A surface made largely of beta strands poses a mixed chemical problem. Exposed backbone needs precisely placed hydrogen-bond partners, while charged side chains lie among aromatic and small nonpolar ones, and each gives up water at a different cost. The target here, a zinc-ribbon 15 domain-containing protein from Dactylosporangium, presented such a surface to an antibody Fv. All structures and outcomes below came from a predictive model rather than measurement, and real binding may differ.

Target sequence: MLIFGWGWRVKHLRTLTLRCPYCGNTVAHPLYKKVLKLSLFFVPLIPLRVKHTVQCTACATERDAEPALIS

Starting Fv: VH: QVQLVQSGAEVKKPGSSVKVSCKASGGSISDLFISWVRQAPGQGLEWMGWIRVKYGETNYAQKFQGRVIITADESSNTAYMELNSLKSEDTAVYYCAKQAPRVSYDGNYYPYPILTIWGQGTMVTVSS VL: DIVLTQTPLSLPVSLGDQASISCRSSQSLIDDDGNNMLHWYLQKPGQSPKLLIYKASIRRSGVPDRFSGSGSGTDFTLKISRVEAEDLGVYFCSQDVDGDTATFGAGTKLELK

Modelled complex:
């Protein structure tokens, strides 16, 4: 039995309507926050890494979210 | 929007080779990853490999390593899949498909086998 | 190799029914970035496959909202809340958890009773 471990937590923050720079379509882009957390006794306690991505729903492009989208 | 148009159906004898073309229109293939997927009659889908067109980098499924050669010609905007030493079990519809872009912060593209645009398919029949 | 097991292999329905299709993976499909790298395609009779849902739950633009995907890790589900005639065909799940190579499930044929 592990006393501690780590695992990803992915949260859908919101969905933005953006023009995709790769396909040119103006479509929904879900914005995700991804947090890698350290767990103790199966309880996630400590964030180790945070990143944000957006997805174009027309062309399935994944890209890192620019800072303006996060705030 | 990119469209992929493939070459016509072929009938081949065992032991021969086939080369299927996949011509892009409505955009350049230069920044694309092109995957090849086949489907035997009445069967499921089987991924064969991809090419990163700009640099000619390829990756093949282990089952096809040594028999498949995927190439591209940027000047004709066309990708190719060649399958050698054909057997009757290679009878299938062969599809080309475009991967979605996966772009890092520094602007580099990476493989991302999510297949968003598919060619119409090319039937290859291998019979004696 | 990662094996994707789809159930059922054939799903007879009446129009208007809810349909549920399962895809189970032999290994976790959560990649190094925390994504569930499981995708759903529909192949209608005589047509090329089309992407419906990617990364387990993201519906492609133009796909009706009666389609939904869920699941994480090894167990994934595609649901159709009210089946229409245009939804008939074979549904494939696929994975690319290594970010490089892909495999497909055997398919689930959605067909009229």

Residues are numbered sequentially along each chain, not by an antibody scheme. Each mutant was made from, and compared with, the parent sequence, meaning the best design up to that point.

## Mutant 1

Light-chain S61->Y, in CDR-L2, was predicted to be harmless but brought no gain. Neither the starting Fv nor the mutant could be placed reliably on the target, so no contacts could be assigned to the serine or the larger tyrosine. The parent sequence kept serine.

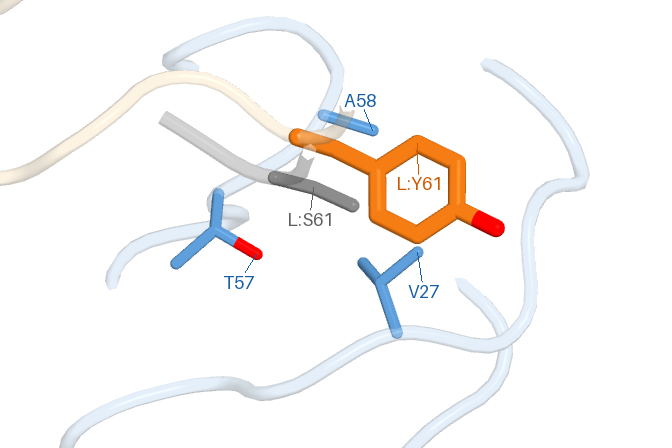
Light-chain S61->Y is shown with the old side chain in gray, the new one in orange, and target V27, T57 and A58 in blue. Dashes in these pictures mark polar contacts in a single prediction; the text follows the consensus of the predictions, so the two can differ.

## Mutant 2

Heavy-chain A100->K in CDR-H3 and light-chain R60->Y in CDR-L2 were together predicted to be harmful. One loop gained a positive charge and the other traded one for a ring. The binding geometry remained uncertain, leaving the decline unexplained, and both replacements were dropped.

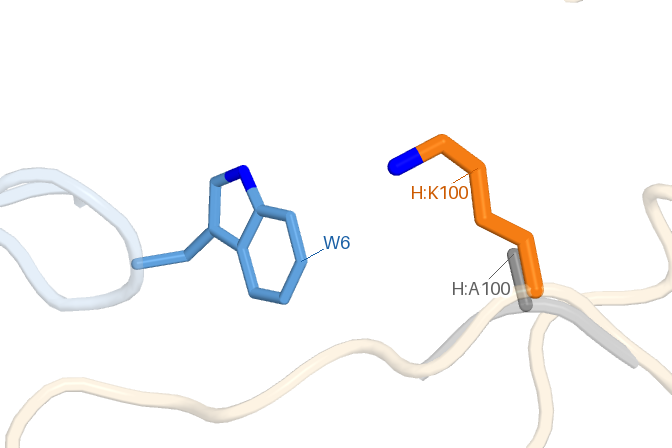
Heavy-chain A100->K is shown with target W6, with the old binder laid onto the new pose.

## Mutant 3

Pairing heavy-chain V103->Q in CDR-H3 with light-chain I58->Q in CDR-L2 was predicted to destabilize the complex. Both replacements exchanged a branched hydrocarbon for a polar amide, but there was no dependable interface in which to trace the effect. Neither was kept.

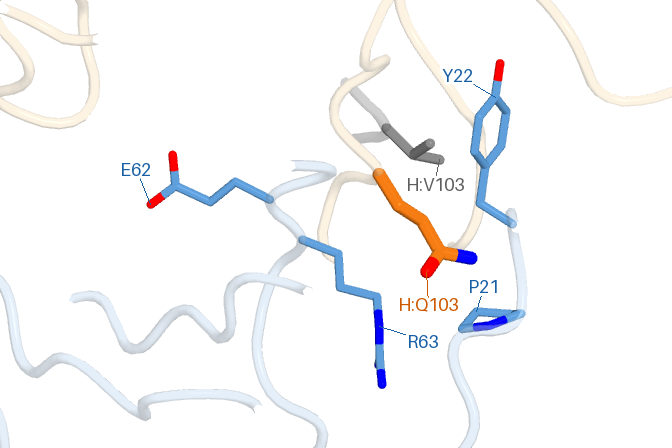
Heavy-chain V103->Q is shown with target P21, Y22, E62 and R63.

## Mutant 4

Heavy-chain V103->R, combined with light-chain D33->S and G34->S in CDR-L1, was predicted to be harmful. The set made the Fv more positive and removed a flexible glycine. With the docking still unresolved, the cause could not be identified, and the parent sequence stood.

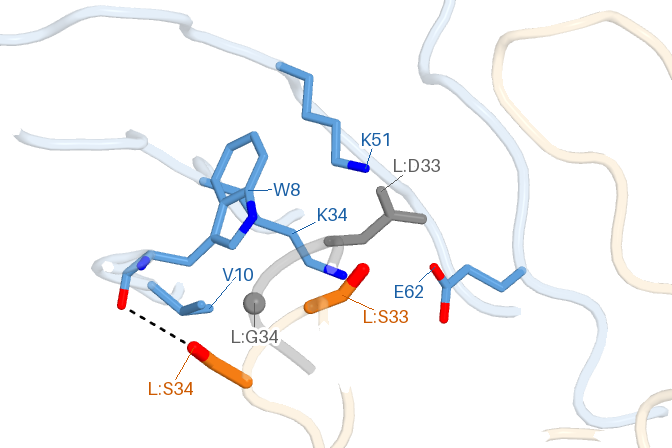
Light-chain D33->S and G34->S are shown with target W8, V10, K34, K51 and E62.

## Mutant 5

A charge reversal in CDR-H3, heavy-chain R102->E, was predicted to destabilize the complex. The loss belonged to this position alone, although neither structure was certain enough to reveal a partner on the target. Arginine was retained.

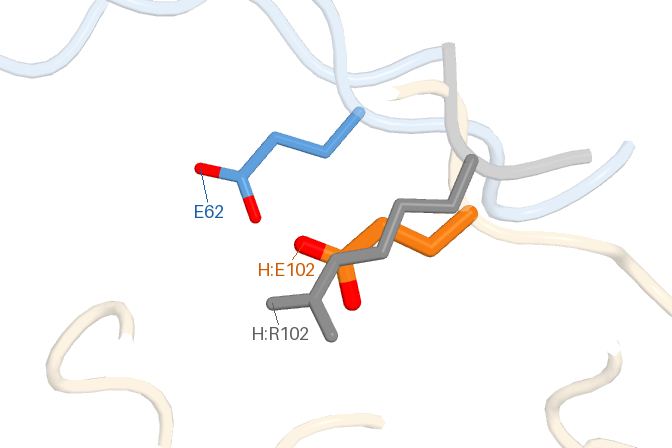
Heavy-chain R102->E is shown with target E62.

## Mutant 6

Light-chain M37->E, in CDR-L1, was predicted to stabilize the complex greatly, and the Fv now took up a well-defined position on the target. The glutamate's contacts did not explain this: its only notable neighbor on the target was E62, a like charge that would ordinarily repel it. An indirect effect on the surrounding antibody loops was one possibility. This mutant became the parent sequence.

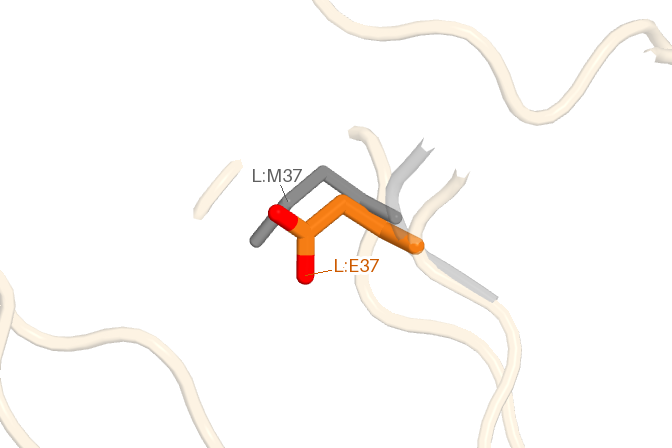
Light-chain M37->E is shown with no target residue near enough to be drawn.

## Mutant 7

Light-chain D32->L, in CDR-L1, was predicted to be very harmful. In the parent sequence, D32 was joined to target W8 by a hydrogen bond involving backbone; with leucine, the Fv no longer had a reliable placement. Aspartate often supports tight turns, so a bulky nonpolar substitute may have disturbed the loop shape behind that bond. The replacement was discarded.

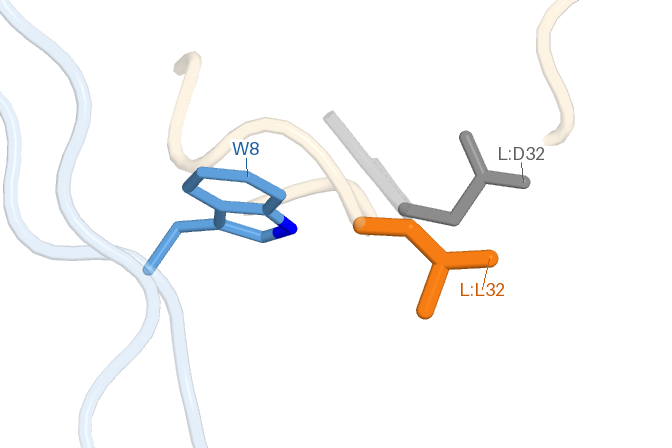
Light-chain D32->L is shown with target W8.

## Mutant 8

For light-chain S61->L, the prediction was a large destabilization. Serine had nestled against target V27, T57 and A58, with a hydrogen bond between its own backbone and that of T57. The mutant had no clear binding mode. Such a close approach probably left little room for leucine, and the earlier tyrosine may have been tolerated because there was then no settled interface to disrupt. Serine stayed.

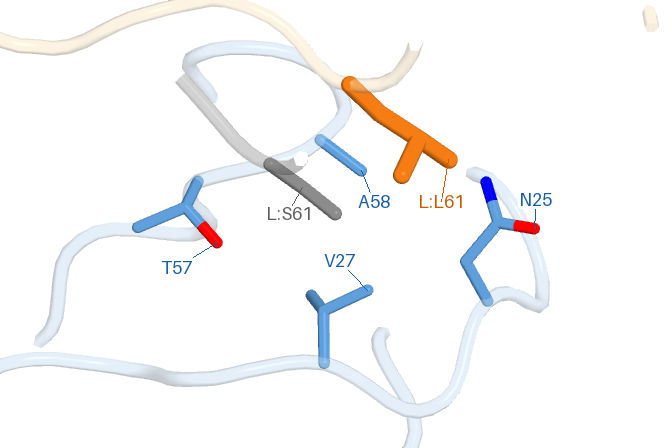
Light-chain S61->L is shown with target N25, V27, T57 and A58.

## Mutant 9

Heavy-chain R102->H with light-chain I58->Y was predicted to be severely harmful. The arginine had lain against target E62 and formed a salt bridge with it, while the isoleucine had rested on target Y32 and Q55. The mutant could not be positioned with confidence. Histidine, shorter and mostly neutral, would be a poor substitute in the salt bridge, and tyrosine might have crowded its site, but the effects were not separated. Both were dropped.

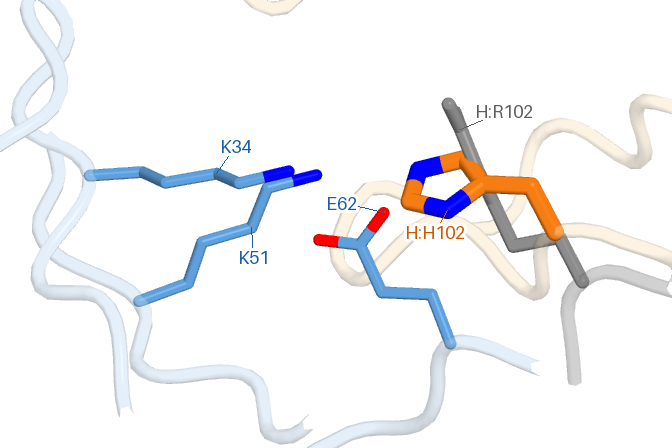
Heavy-chain R102->H is shown with target K34, K51 and E62.

## Mutant 10

Together, heavy-chain Y105->H in CDR-H3, light-chain D32->T and light-chain K55->R in CDR-L2 were predicted to destabilize the complex. Histidine preserved the packing and backbone hydrogen bond with target D64, and threonine preserved the bond to target W8. Arginine still met target Q55 and paired with E62, but also came near the positive target K34.

Elsewhere, light-chain D33 lost its backbone hydrogen bond to target K34, light-chain N35 lost its hydrogen bond to target E62, and light-chain I58 left target Q55. The larger cation may have unsettled this polar network, though it was not tested alone. The parent sequence was unchanged.

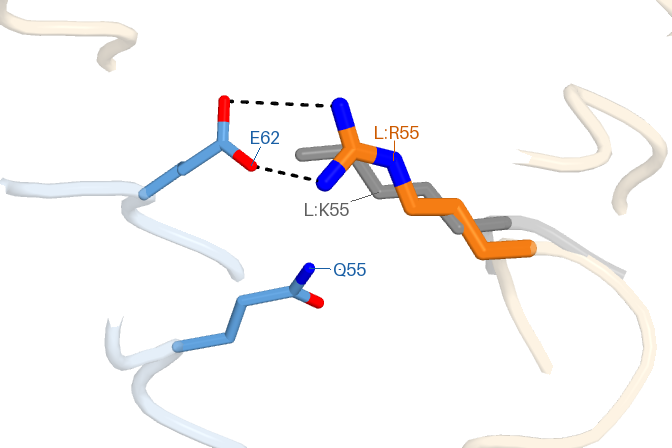
Light-chain K55->R is shown with target Q55 and E62.

## Mutant 11

Light-chain R60->N was predicted to destabilize the complex sharply. Arginine had donated a hydrogen bond to the backbone of target A58, and after the replacement the whole arrangement became uncertain. Asparagine can also donate hydrogen bonds, but it was probably too short to reach. Arginine remained.

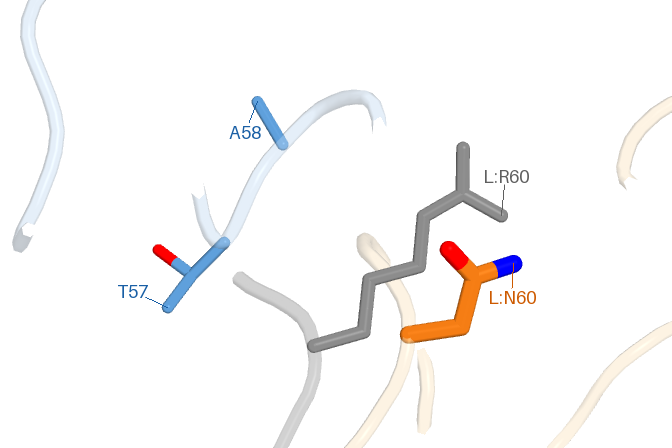
Light-chain R60->N is shown with target T57 and A58.

## Mutant 12

The combination of heavy-chain V103->N with light-chain D32->Y and D33->M was predicted to be very harmful. Valine had leaned on target Y22 while pairing its backbone with that of target E62. Light-chain D32 had bonded to target W8, and light-chain D33, despite lying near target E62, had formed salt bridges with target K34 and K51 and a backbone hydrogen bond to K34.

No trustworthy interface remained. Removing the lysines' countercharge or putting an amide beside the target's aromatic ring could each have contributed. None of the replacements was carried forward.

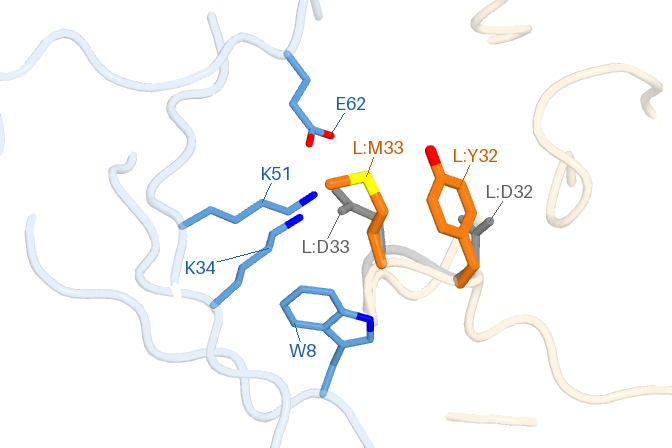
Light-chain D33->M and D32->Y are shown with target W8, K34, K51 and E62, with the mutant laid onto the earlier design's pose.

## Mutant 13

Light-chain I58->M and S61->N, both in CDR-L2, were predicted to destabilize the complex strongly. Isoleucine had contacted target Y32 and Q55, and serine had fitted against target V27, T57 and A58, whereas the mutant's orientation was unresolved. Crowding by asparagine would agree with the leucine result at that position, although the more flexible methionine might also have mattered. The pair was set aside.

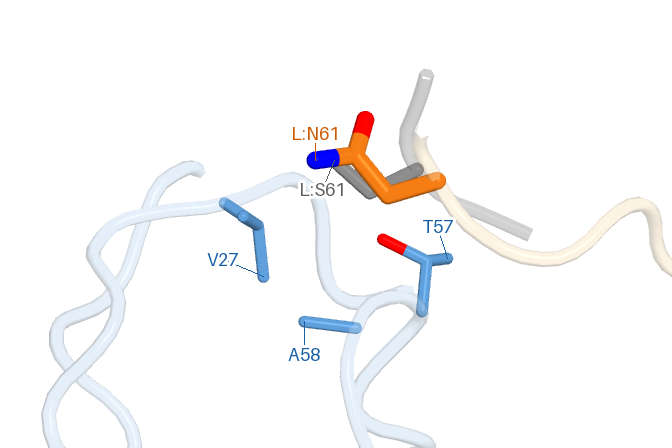
Light-chain S61->N is shown with target V27, T57 and A58.

## Mutant 14

Heavy-chain S104->Y in CDR-H3, light-chain Y54->L in the framework and light-chain R59->L in CDR-L2 were jointly predicted to be harmful. Serine had only grazed target D64, and its tyrosine replacement merely brushed D64 and E62. Light-chain position 59 stayed in marginal contact with target T57. At light-chain position 54, leucine gave up a hydrogen bond to the backbone of target C56, kept contact with A60 and added Q55.

Heavy-chain Y112 gained packing against target E62 as heavy-chain R102 lost it. Target K34 lost its backbone hydrogen bond with light-chain D33 and came close to the like charge of light-chain K55. These scattered shifts implicated no single replacement, and the parent sequence was retained.

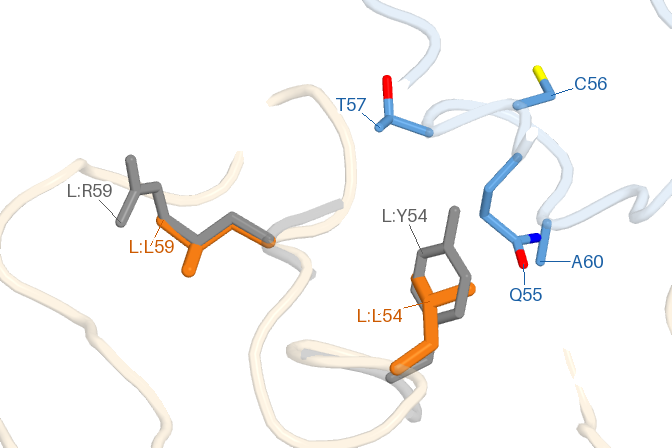
Light-chain Y54->L and R59->L are shown with target Q55, C56, T57 and A60.

## Mutant 15

Heavy-chain P101->F, Y105->F and T116->V, all in CDR-H3, were predicted to be helpful. F101 kept proline's contact with target T61 and its backbone pairing with target E62, and also reached target Y22. F105 held the packing and backbone hydrogen bond with target D64 and extended to A65. V116 sat against target C59, where threonine had only skimmed C59 and A60.

Heavy-chain V103 also gained a hydrogen bond between its backbone and that of target D64, while light-chain S61 slipped away from target A58. Fuller nonpolar packing around a longer backbone pairing plausibly explained the gain, with the credit belonging to the set. All three replacements entered the parent sequence.

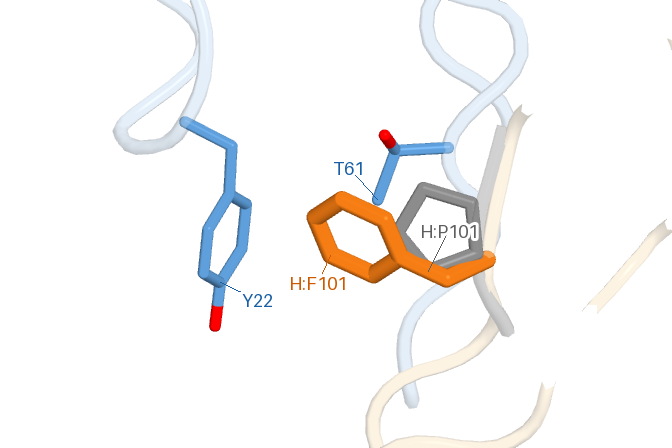
Heavy-chain P101->F is shown with target Y22 and T61.

## Mutant 16

Light-chain Y54->L with S61->A was predicted to stabilize the complex. Leucine again exchanged the hydrogen bond to target C56 for contact with Q55 while staying against A60. Alanine kept serine's contacts with target V27 and T57, including the backbone pairing, and recovered contact with A58. Light-chain D33 lost its backbone hydrogen bond to target K34.

The serine hydroxyl therefore seemed dispensable, and a methyl group may have suited this snug spot. Since Y54->L had also appeared in a harmful combination and neither replacement was tested alone, their separate contributions remained unknown. Both were kept.

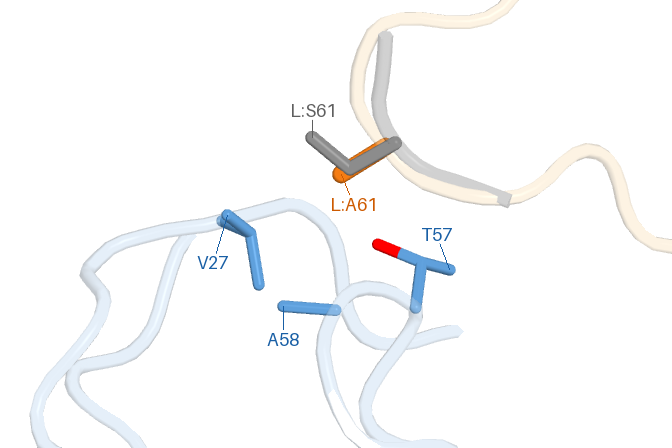
Light-chain S61->A is shown with target V27, T57 and A58.

## The resulting design

Mutant 16 was the best design overall, with a confidently modelled interface and a complex predicted to be far more stable than at the start. It carried heavy-chain P101->F, Y105->F and T116->V, and light-chain M37->E, Y54->L and S61->A.

Final Fv: VH: QVQLVQSGAEVKKPGSSVKVSCKASGGSISDLFISWVRQAPGQGLEWMGWIRVKYGETNYAQKFQGRVIITADESSNTAYMELNSLKSEDTAVYYCAKQAFRVSFDGNYYPYPILVIWGQGTMVTVSS VL: DIVLTQTPLSLPVSLGDQASISCRSSQSLIDDDGNNELHWYLQKPGQSPKLLILKASIRRAGVPDRFSGSGSGTDFTLKISRVEAEDLGVYFCSQDVDGDTATFGAGTKLELK

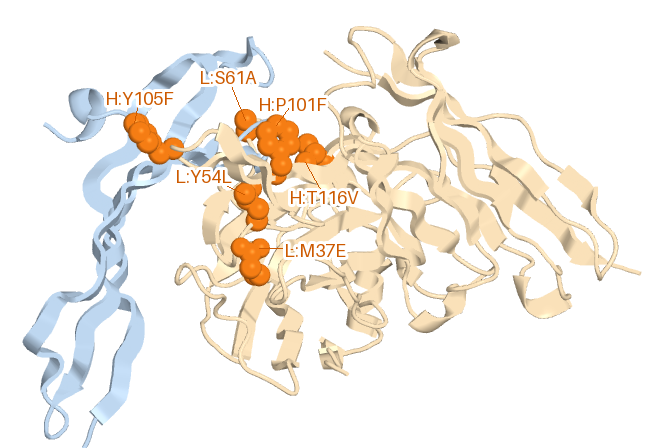
The whole final complex is shown with the target in pale blue, the binder in pale orange and side chains that differ from the start as orange spheres.

## What this target wants from a binder

The predictions favored a CDR-H3 that paired backbone to backbone with the target strand at E62 and D64, through heavy-chain positions 101 and 103. Aromatic and nonpolar side chains surrounded this pairing: heavy-chain F101, V103 and Y109 against target Y22, F105 against target D64, A100 against target A60, and V116 against target C59.

They also favored complementary charges. Light-chain K55 paired with target E62, which took hydrogen bonds from light-chain N35 and heavy-chain Y112 as well. Heavy-chain R102 lay against target E62 and, in the final design, paired with target D64, while light-chain D33 met target K51. Glutamate at light-chain position 37 was strongly preferred to methionine, for reasons the contacts did not reveal.

Elsewhere in the light chain, the favored pattern was a small residue at 61 beside target T57, a long arginine donor at 60 for the backbone of target A58, isoleucine at 58 against target P30 and Y32, and aspartate at 32 by target W8. Leucine at 54, against target Q55 and A60, was favored in company with alanine at 61.

The clearest things to avoid, on single-replacement predictions, were leucine at light-chain 32 or 61, asparagine at light-chain 60 and, in the starting Fv, glutamate at heavy-chain 102. Polar residues at heavy-chain 103 and replacements of light-chain D33, K55 or I58 were also disfavored, though only ever tested in combinations.